The binder covers a largely hydrophobic surface of ribosomal RNA large subunit methyltransferase H from Gammaproteobacteria. Helices and their neighbouring loops present aromatic, aliphatic and proline side chains there, with charged residues along one side.

Target sequence: MVRLEIIAIGNKPPSWLRDGVDEYRRRMPRECSISVREIPLPKRTKSTPSAQCIKVEAEKIRGALVPDSRTVAMDVKGKGWSTEELSQHLMRWMTDYQSVQFVVGGPDGLEKDIVECADDVWSLSRLTFPHAFVPVLITEQLYRAWTMINRHPYHR

Starting minibinder, 94 residues: GEEDVDEALKLAVYILIKTSGMYSKSKLYELLEELKEQYRKVIPDKDADEIIDKAKKAVSEQPEGEIDALEILEIIIFGFLANSKEAREFLAKQ

Structures and outcomes are computed rather than measured, with each change judged from its predicted interface. Every mutant is made from, and compared with, the best design so far, called the template.

## Mutant 1: position 20

Introduced into this binder, S to N at position 20 is a predicted setback for binding. The serine, in helix 1, packs against target Y24 and forms hydrogen bonds with target Y24 and E140. Asparagine still rests on Y24 and reaches target Y143, but makes neither bond. A short hydroxyl probably fits between these polar partners better than a longer amide. The template stays as it is.

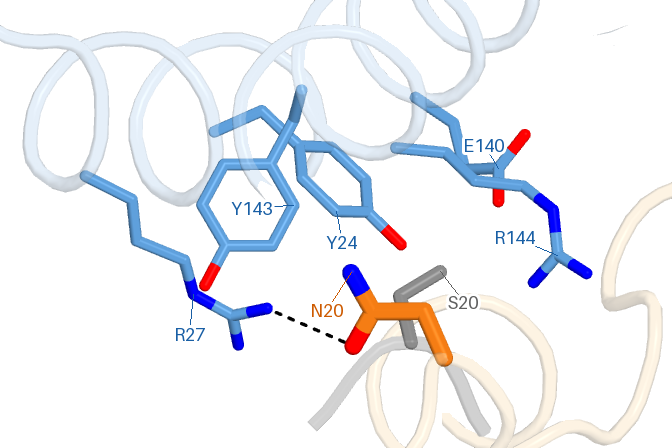
S to N at position 20 near target Y24, E140 and Y143, with the old side chain gray, the new one orange and target residues blue. In every panel, a dashed line is a polar contact in that particular model; the text counts only contacts that most of the models share.

## Mutant 2: positions 9, 16, 20 and 91

This mutant combines L to W at position 9, L to Y at 16, S to K at 20 and L to M at 91. The direction of predicted binding is steeply downward.

Binder K20 loses the serine's hydrogen bonds and brings a positive charge close to target R144. Binder Y16 forms a hydrogen bond with target E140 and shifts its packing from target V136 to L137. The binder's W9 adds target F133 to its contact with W16, while M91 keeps the leucine's partners. Elsewhere, binder K18 gains a salt bridge to target E23, but binder I67, A69 and L70 all lose contacts. Charge repulsion is a plausible cause, though no replacement is isolated, and none is kept.

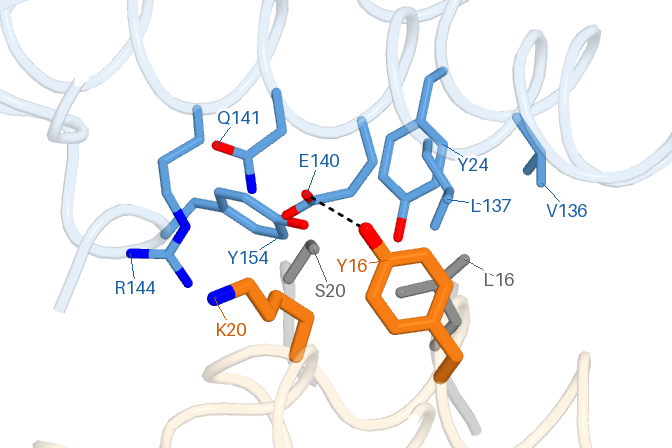
S to K at position 20 and L to Y at 16, with target Y24, L137, E140 and R144.

## Mutant 3: positions 9, 13, 69 and 74

With L to F at position 9, V to L at 13, A to K at 69 and E to D at 74, predicted binding goes down sharply. In helix 4, the small A69 sits against target E140, whereas lysine gives up that contact and approaches the like charge of target R144. The shorter binder D74 keeps the hydrogen bond to target S125 but no longer reaches F129.

In helix 1, F9 and L13 both stay on target W16 and find new hydrophobic neighbours. Any benefit there may be outweighed by the changes in helix 4, but the effects cannot be separated. The template is unchanged.

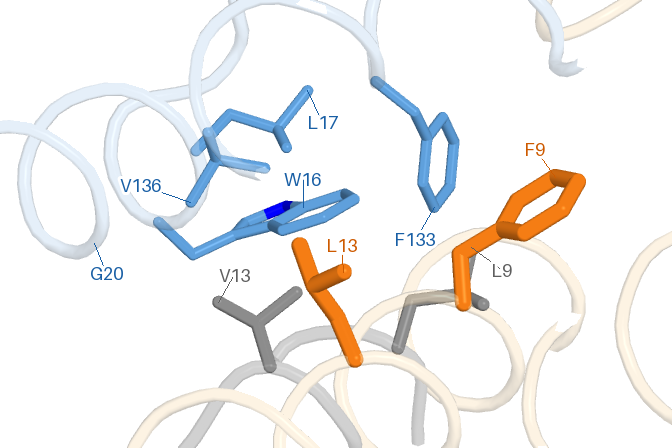
V to L at position 13 and L to F at 9, with target W16, L17, F133 and V136.

## Mutant 4: positions 9, 17, 77 and 78

The binder carrying L to I at position 9, I to Y at 17, I to V at 77 and F to V at 78 is predicted to underperform the template by a wide margin. In the template, the first two positions cover target W16, G20, E23 and Y24, and the other two cover target F133 and L127 to F129. The mutant cannot be placed reliably on the target, so there are no new contacts to explain the loss. It is set aside.

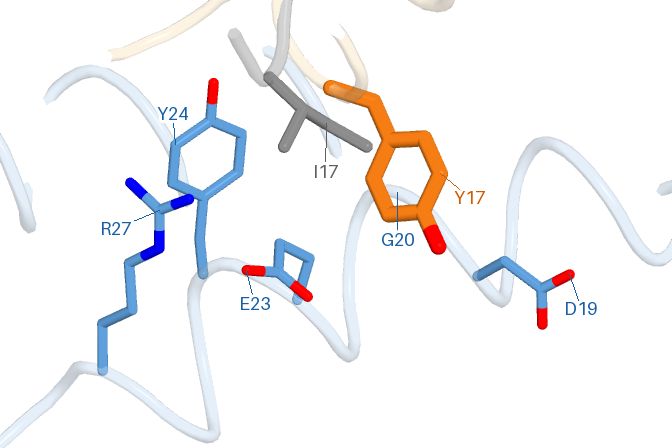
I to Y at position 17, with target G20, E23 and Y24.

## Mutant 5: position 94

Judged against the template, Q to F at position 94 confers greatly improved predicted binding. Glutamine, at the binder's C terminus, contacts only target P14. Phenylalanine lies against both target P13 and P14, and the residue gains hydrogen bonds involving the backbone with target N11 and H131. Aromatic rings pack well on proline, and this fit may hold the chain end where those bonds can form. This mutant becomes the template.

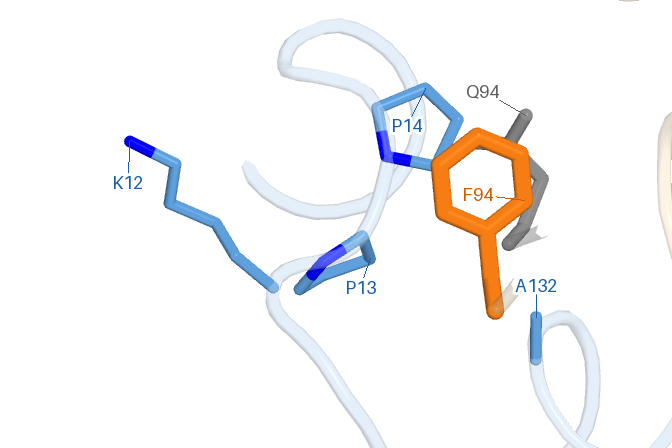
Q to F at position 94, with target K12, P13, P14 and A132.

## Mutant 6: positions 9, 22, 66 and 68

Introduced together, L to R at position 9, M to Y at 22, E to I at 66 and D to N at 68 are a large setback for predicted binding. In the template, L9 packs against target W16, the loop residues E66 and D68 only graze target R144, and M22 has no lasting contact. The mutant's placement is too uncertain to show a cause. A charge on the hydrophobic face could hurt, as could losing acidic groups near R144. None of these replacements is carried forward.

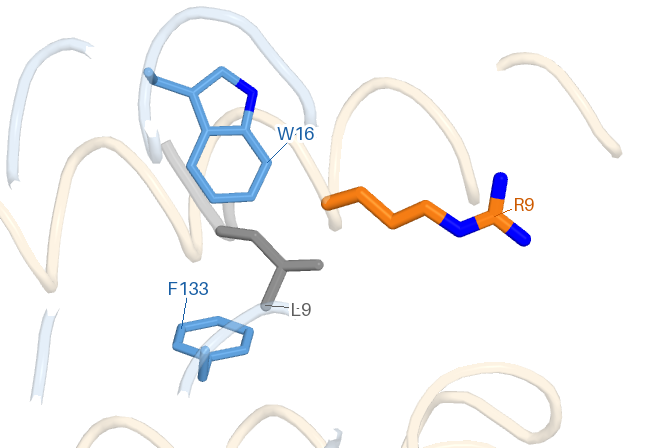
L to R at position 9, laid onto the earlier design's pose, with target W16 and F133.

## Mutant 7: positions 10, 68, 69 and 74

The replacements are K to E at position 10, D to A at 68, A to E at 69 and E to R at 74. Predicted binding moves strongly downward. Binder E69 forms a salt bridge with target R144 but also sits near the like charge of target E140. Binder R74 loses the hydrogen bond to target S125 and hardly meets F129. The binder's E10 stays on target W16, its A68 makes no stable contact, and its I67 loses a backbone hydrogen bond to R144.

Both charges at position 69 have now appeared in much poorer mutants. With E140 and R144 side by side, either sign may meet repulsion, although neither is tested alone. The template stands.

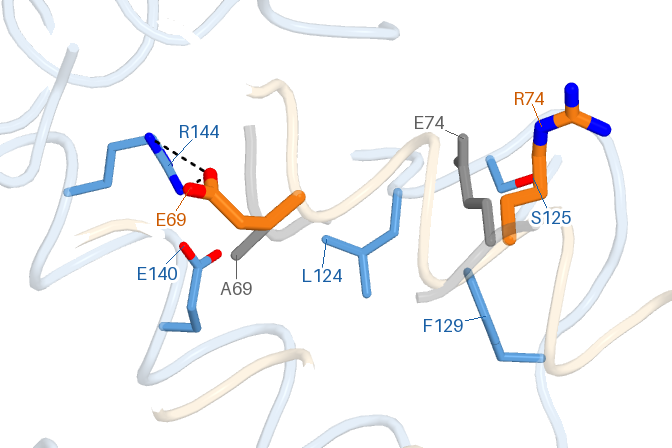
E to R at position 74 and A to E at 69, with target S125, F129, E140 and R144.

## Mutant 8: position 21

With G to L at position 21, predicted binding goes up. Glycine at the end of helix 1 has no consistent target contact, while leucine lies against target R27. Nearby, binder S20 picks up a hydrogen bond to target E140, and binder L16 loses its backbone bond to target Y24. Leucine probably helps by covering the nonpolar stem of the arginine, and it also favors a helix more than glycine does. It joins the template.

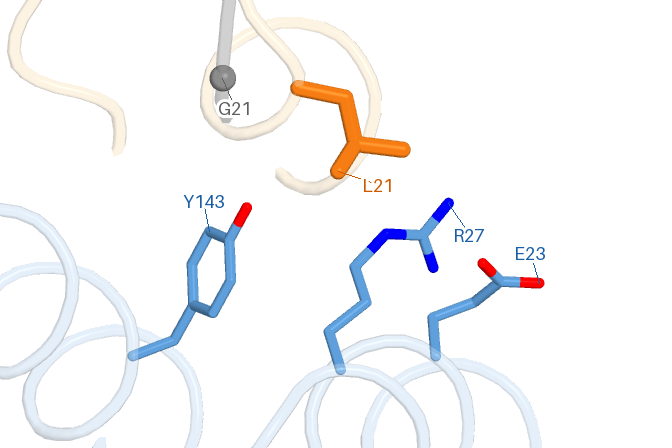
G to L at position 21, with target E23, R27 and Y143.

## Mutant 9: position 40

Judged against the template, R to K at position 40 confers essentially no change in predicted binding. Neither side chain at this helix 2 site engages the target, and the charge is conserved. The template keeps arginine.

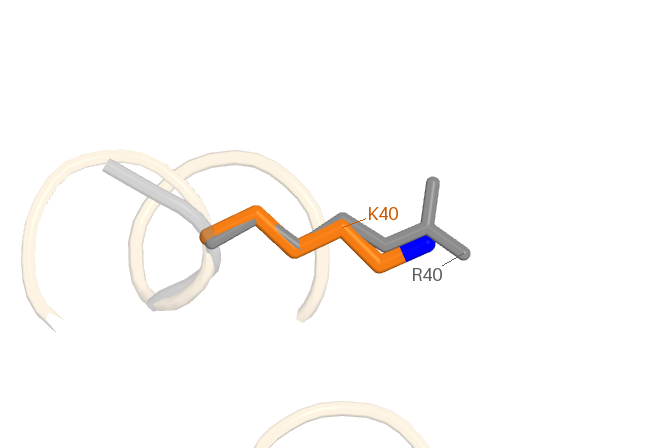
R to K at position 40, with no target residue close enough to draw.

## Mutant 10: position 77

Introduced alone, I to V at position 77 is a neutral change for predicted binding. Isoleucine in helix 4 touches target F129 and F133, and the smaller valine retains only F133. Binder K93 also gains a backbone hydrogen bond to target N11. The missing methyl group seems dispensable, which suggests that this replacement alone does not account for mutant 4. Isoleucine stays.

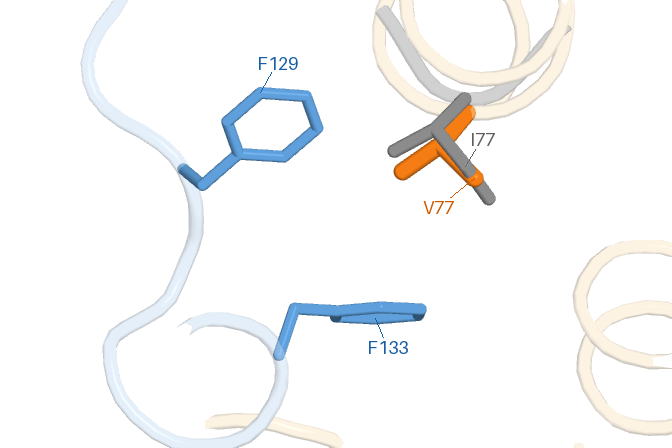
I to V at position 77, with target F129 and F133.

## Mutant 11: positions 22, 23, 38 and 73

For M to G at position 22, Y to E at 23, Q to L at 38 and L to F at 73, the direction of predicted binding is upward. The first three positions make no sustained target contact before or after. In helix 4, L73 reaches only target L137, whereas phenylalanine also meets target F129 and F133. Binder S20 trades its hydrogen bond to target E140 for packing.

A larger ring filling this aromatic patch is the likeliest explanation, but indirect effects of the other replacements cannot be excluded. All four enter the template.

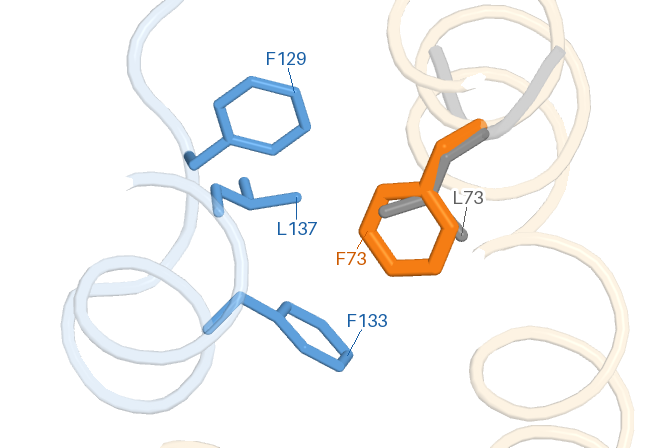
L to F at position 73, with target F129, F133 and L137.

## Mutant 12: position 17

With I to A at position 17, predicted binding stays put. Isoleucine in helix 1 spans target G20, E23 and Y24, while alanine just brushes Y24. Binder S20 regains its hydrogen bond to target E140. That bond may offset the lost packing, or the packing may contribute little. The replacement is not kept.

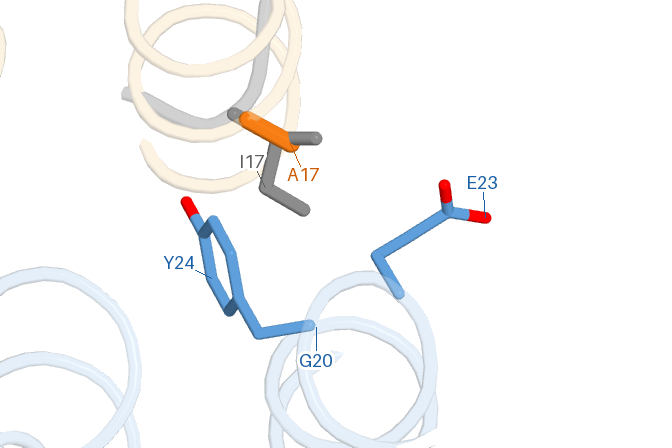
I to A at position 17, with target G20, E23 and Y24.

## Mutant 13: position 68

The binder carrying D to P at position 68 roughly matches the template in predicted binding. The loop aspartate has only a glancing contact with target R144, and proline has no regular partner. Binder L16 also loses its packing against target E140, at no evident cost. The loop appears to tolerate a rigid, uncharged residue, but the template retains aspartate.

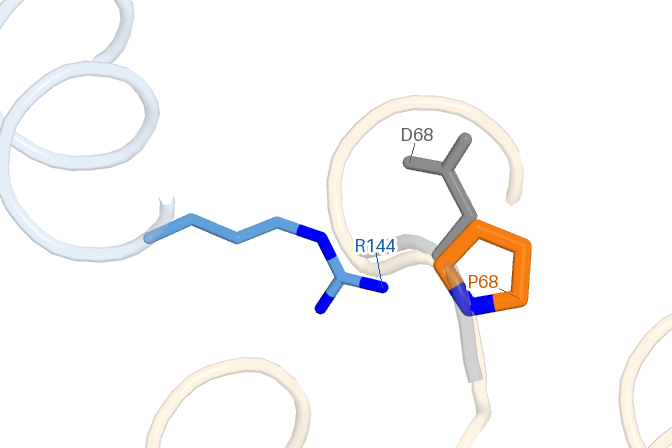
D to P at position 68, with target R144.

## Mutant 14: valine at position 78

Judged against the template, F to V at position 78 confers no appreciable change in predicted binding. The helix 4 phenylalanine lies along target L127, T128 and F129. Valine holds only L127, which binder E74 now contacts too. Full coverage of this target loop seems unnecessary in this template, which remains unchanged.

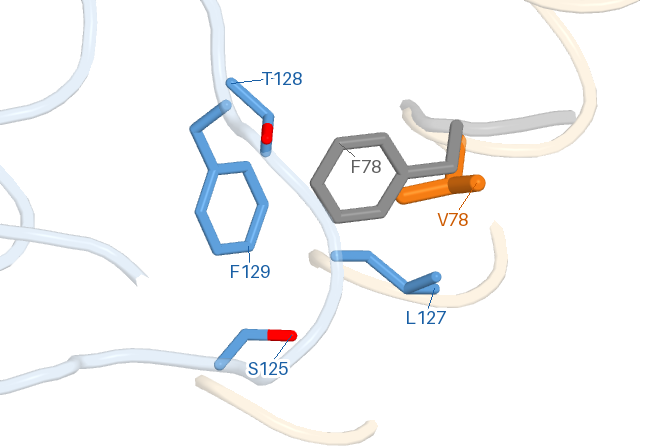
F to V at position 78, with target L127, T128 and F129.

## Mutant 15: leucine at position 78

Introduced into this binder, F to L at position 78 is neutral for predicted binding. Leucine keeps target L127 and F129 and loses T128. Together with the valine result, this suggests that a hydrophobic side chain serves here without being aromatic. The template keeps phenylalanine.

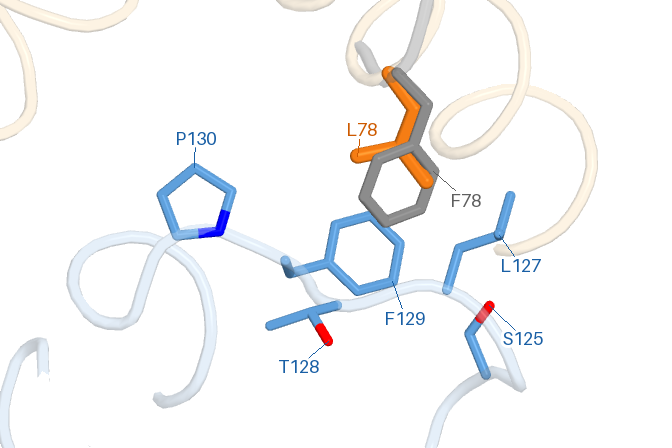
F to L at position 78, with target L127, T128, F129 and P130.

## Mutant 16: positions 24, 26, 44 and 56

This mutant has S to P at position 24, S to E at 26, P to S at 44 and K to I at 56. Predicted binding shows no clear move in either direction. These sites lie in the binder's loops and helices 2 and 3, and none holds a target contact in either form, which probably explains the tolerance. They are not adopted.

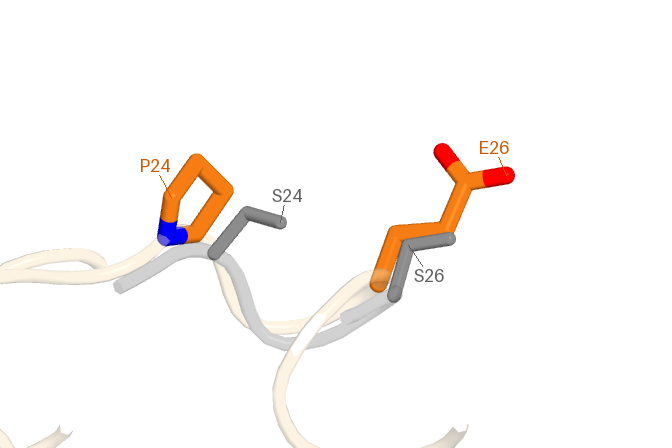
S to P at position 24 and S to E at 26, with no target residue close enough to draw.

## The resulting design

The best design overall is mutant 11, whose interface is confidently modelled and whose predicted binding is far better than that of the start. It carries L21, G22, E23, L38, F73 and F94.

Final sequence: GEEDVDEALKLAVYILIKTSLGESKSKLYELLEELKELYRKVIPDKDADEIIDKAKKAVSEQPEGEIDALEIFEIIIFGFLANSKEAREFLAKF

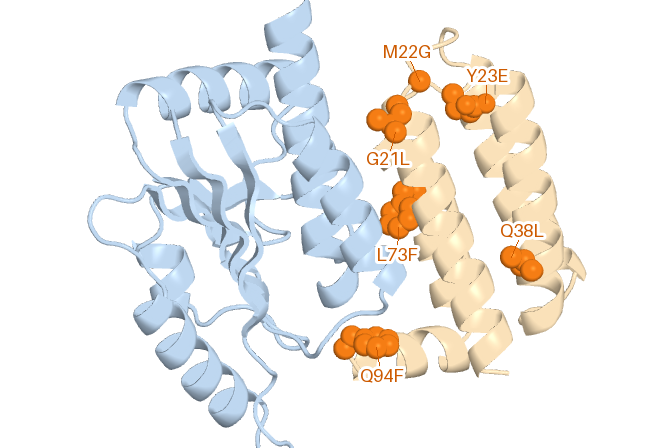
The whole final complex, with the target pale blue, the binder pale orange and side chains that differ from the start as orange spheres.

The predictions favor a hydrophobic face built mainly from binder helices 1 and 4. Binder L9 and V13 cover target W16, while binder L16, L70, F73 and I77 cover the patch formed by target F129, F133, V136 and L137. Binder L81 and L91 meet target P130. The clearest gains come from an aromatic ring at position 94 against target P13 and P14, and from leucine at 21 against target R27. Phenylalanine at 73 also looks favorable, though it is tested only in combination. Smaller nonpolar residues are tolerated individually at 17, 77 and 78.

At the polar sites, the predictions favor serine over asparagine at position 20, beside target Y24 and E140. Evidence from combined replacements, which is less certain, supports keeping glutamate at 74 near target S125 and a small neutral residue at 69. It also argues against lysine near target R144, glutamate next to target E140, and arginine at position 9 on the hydrophobic face.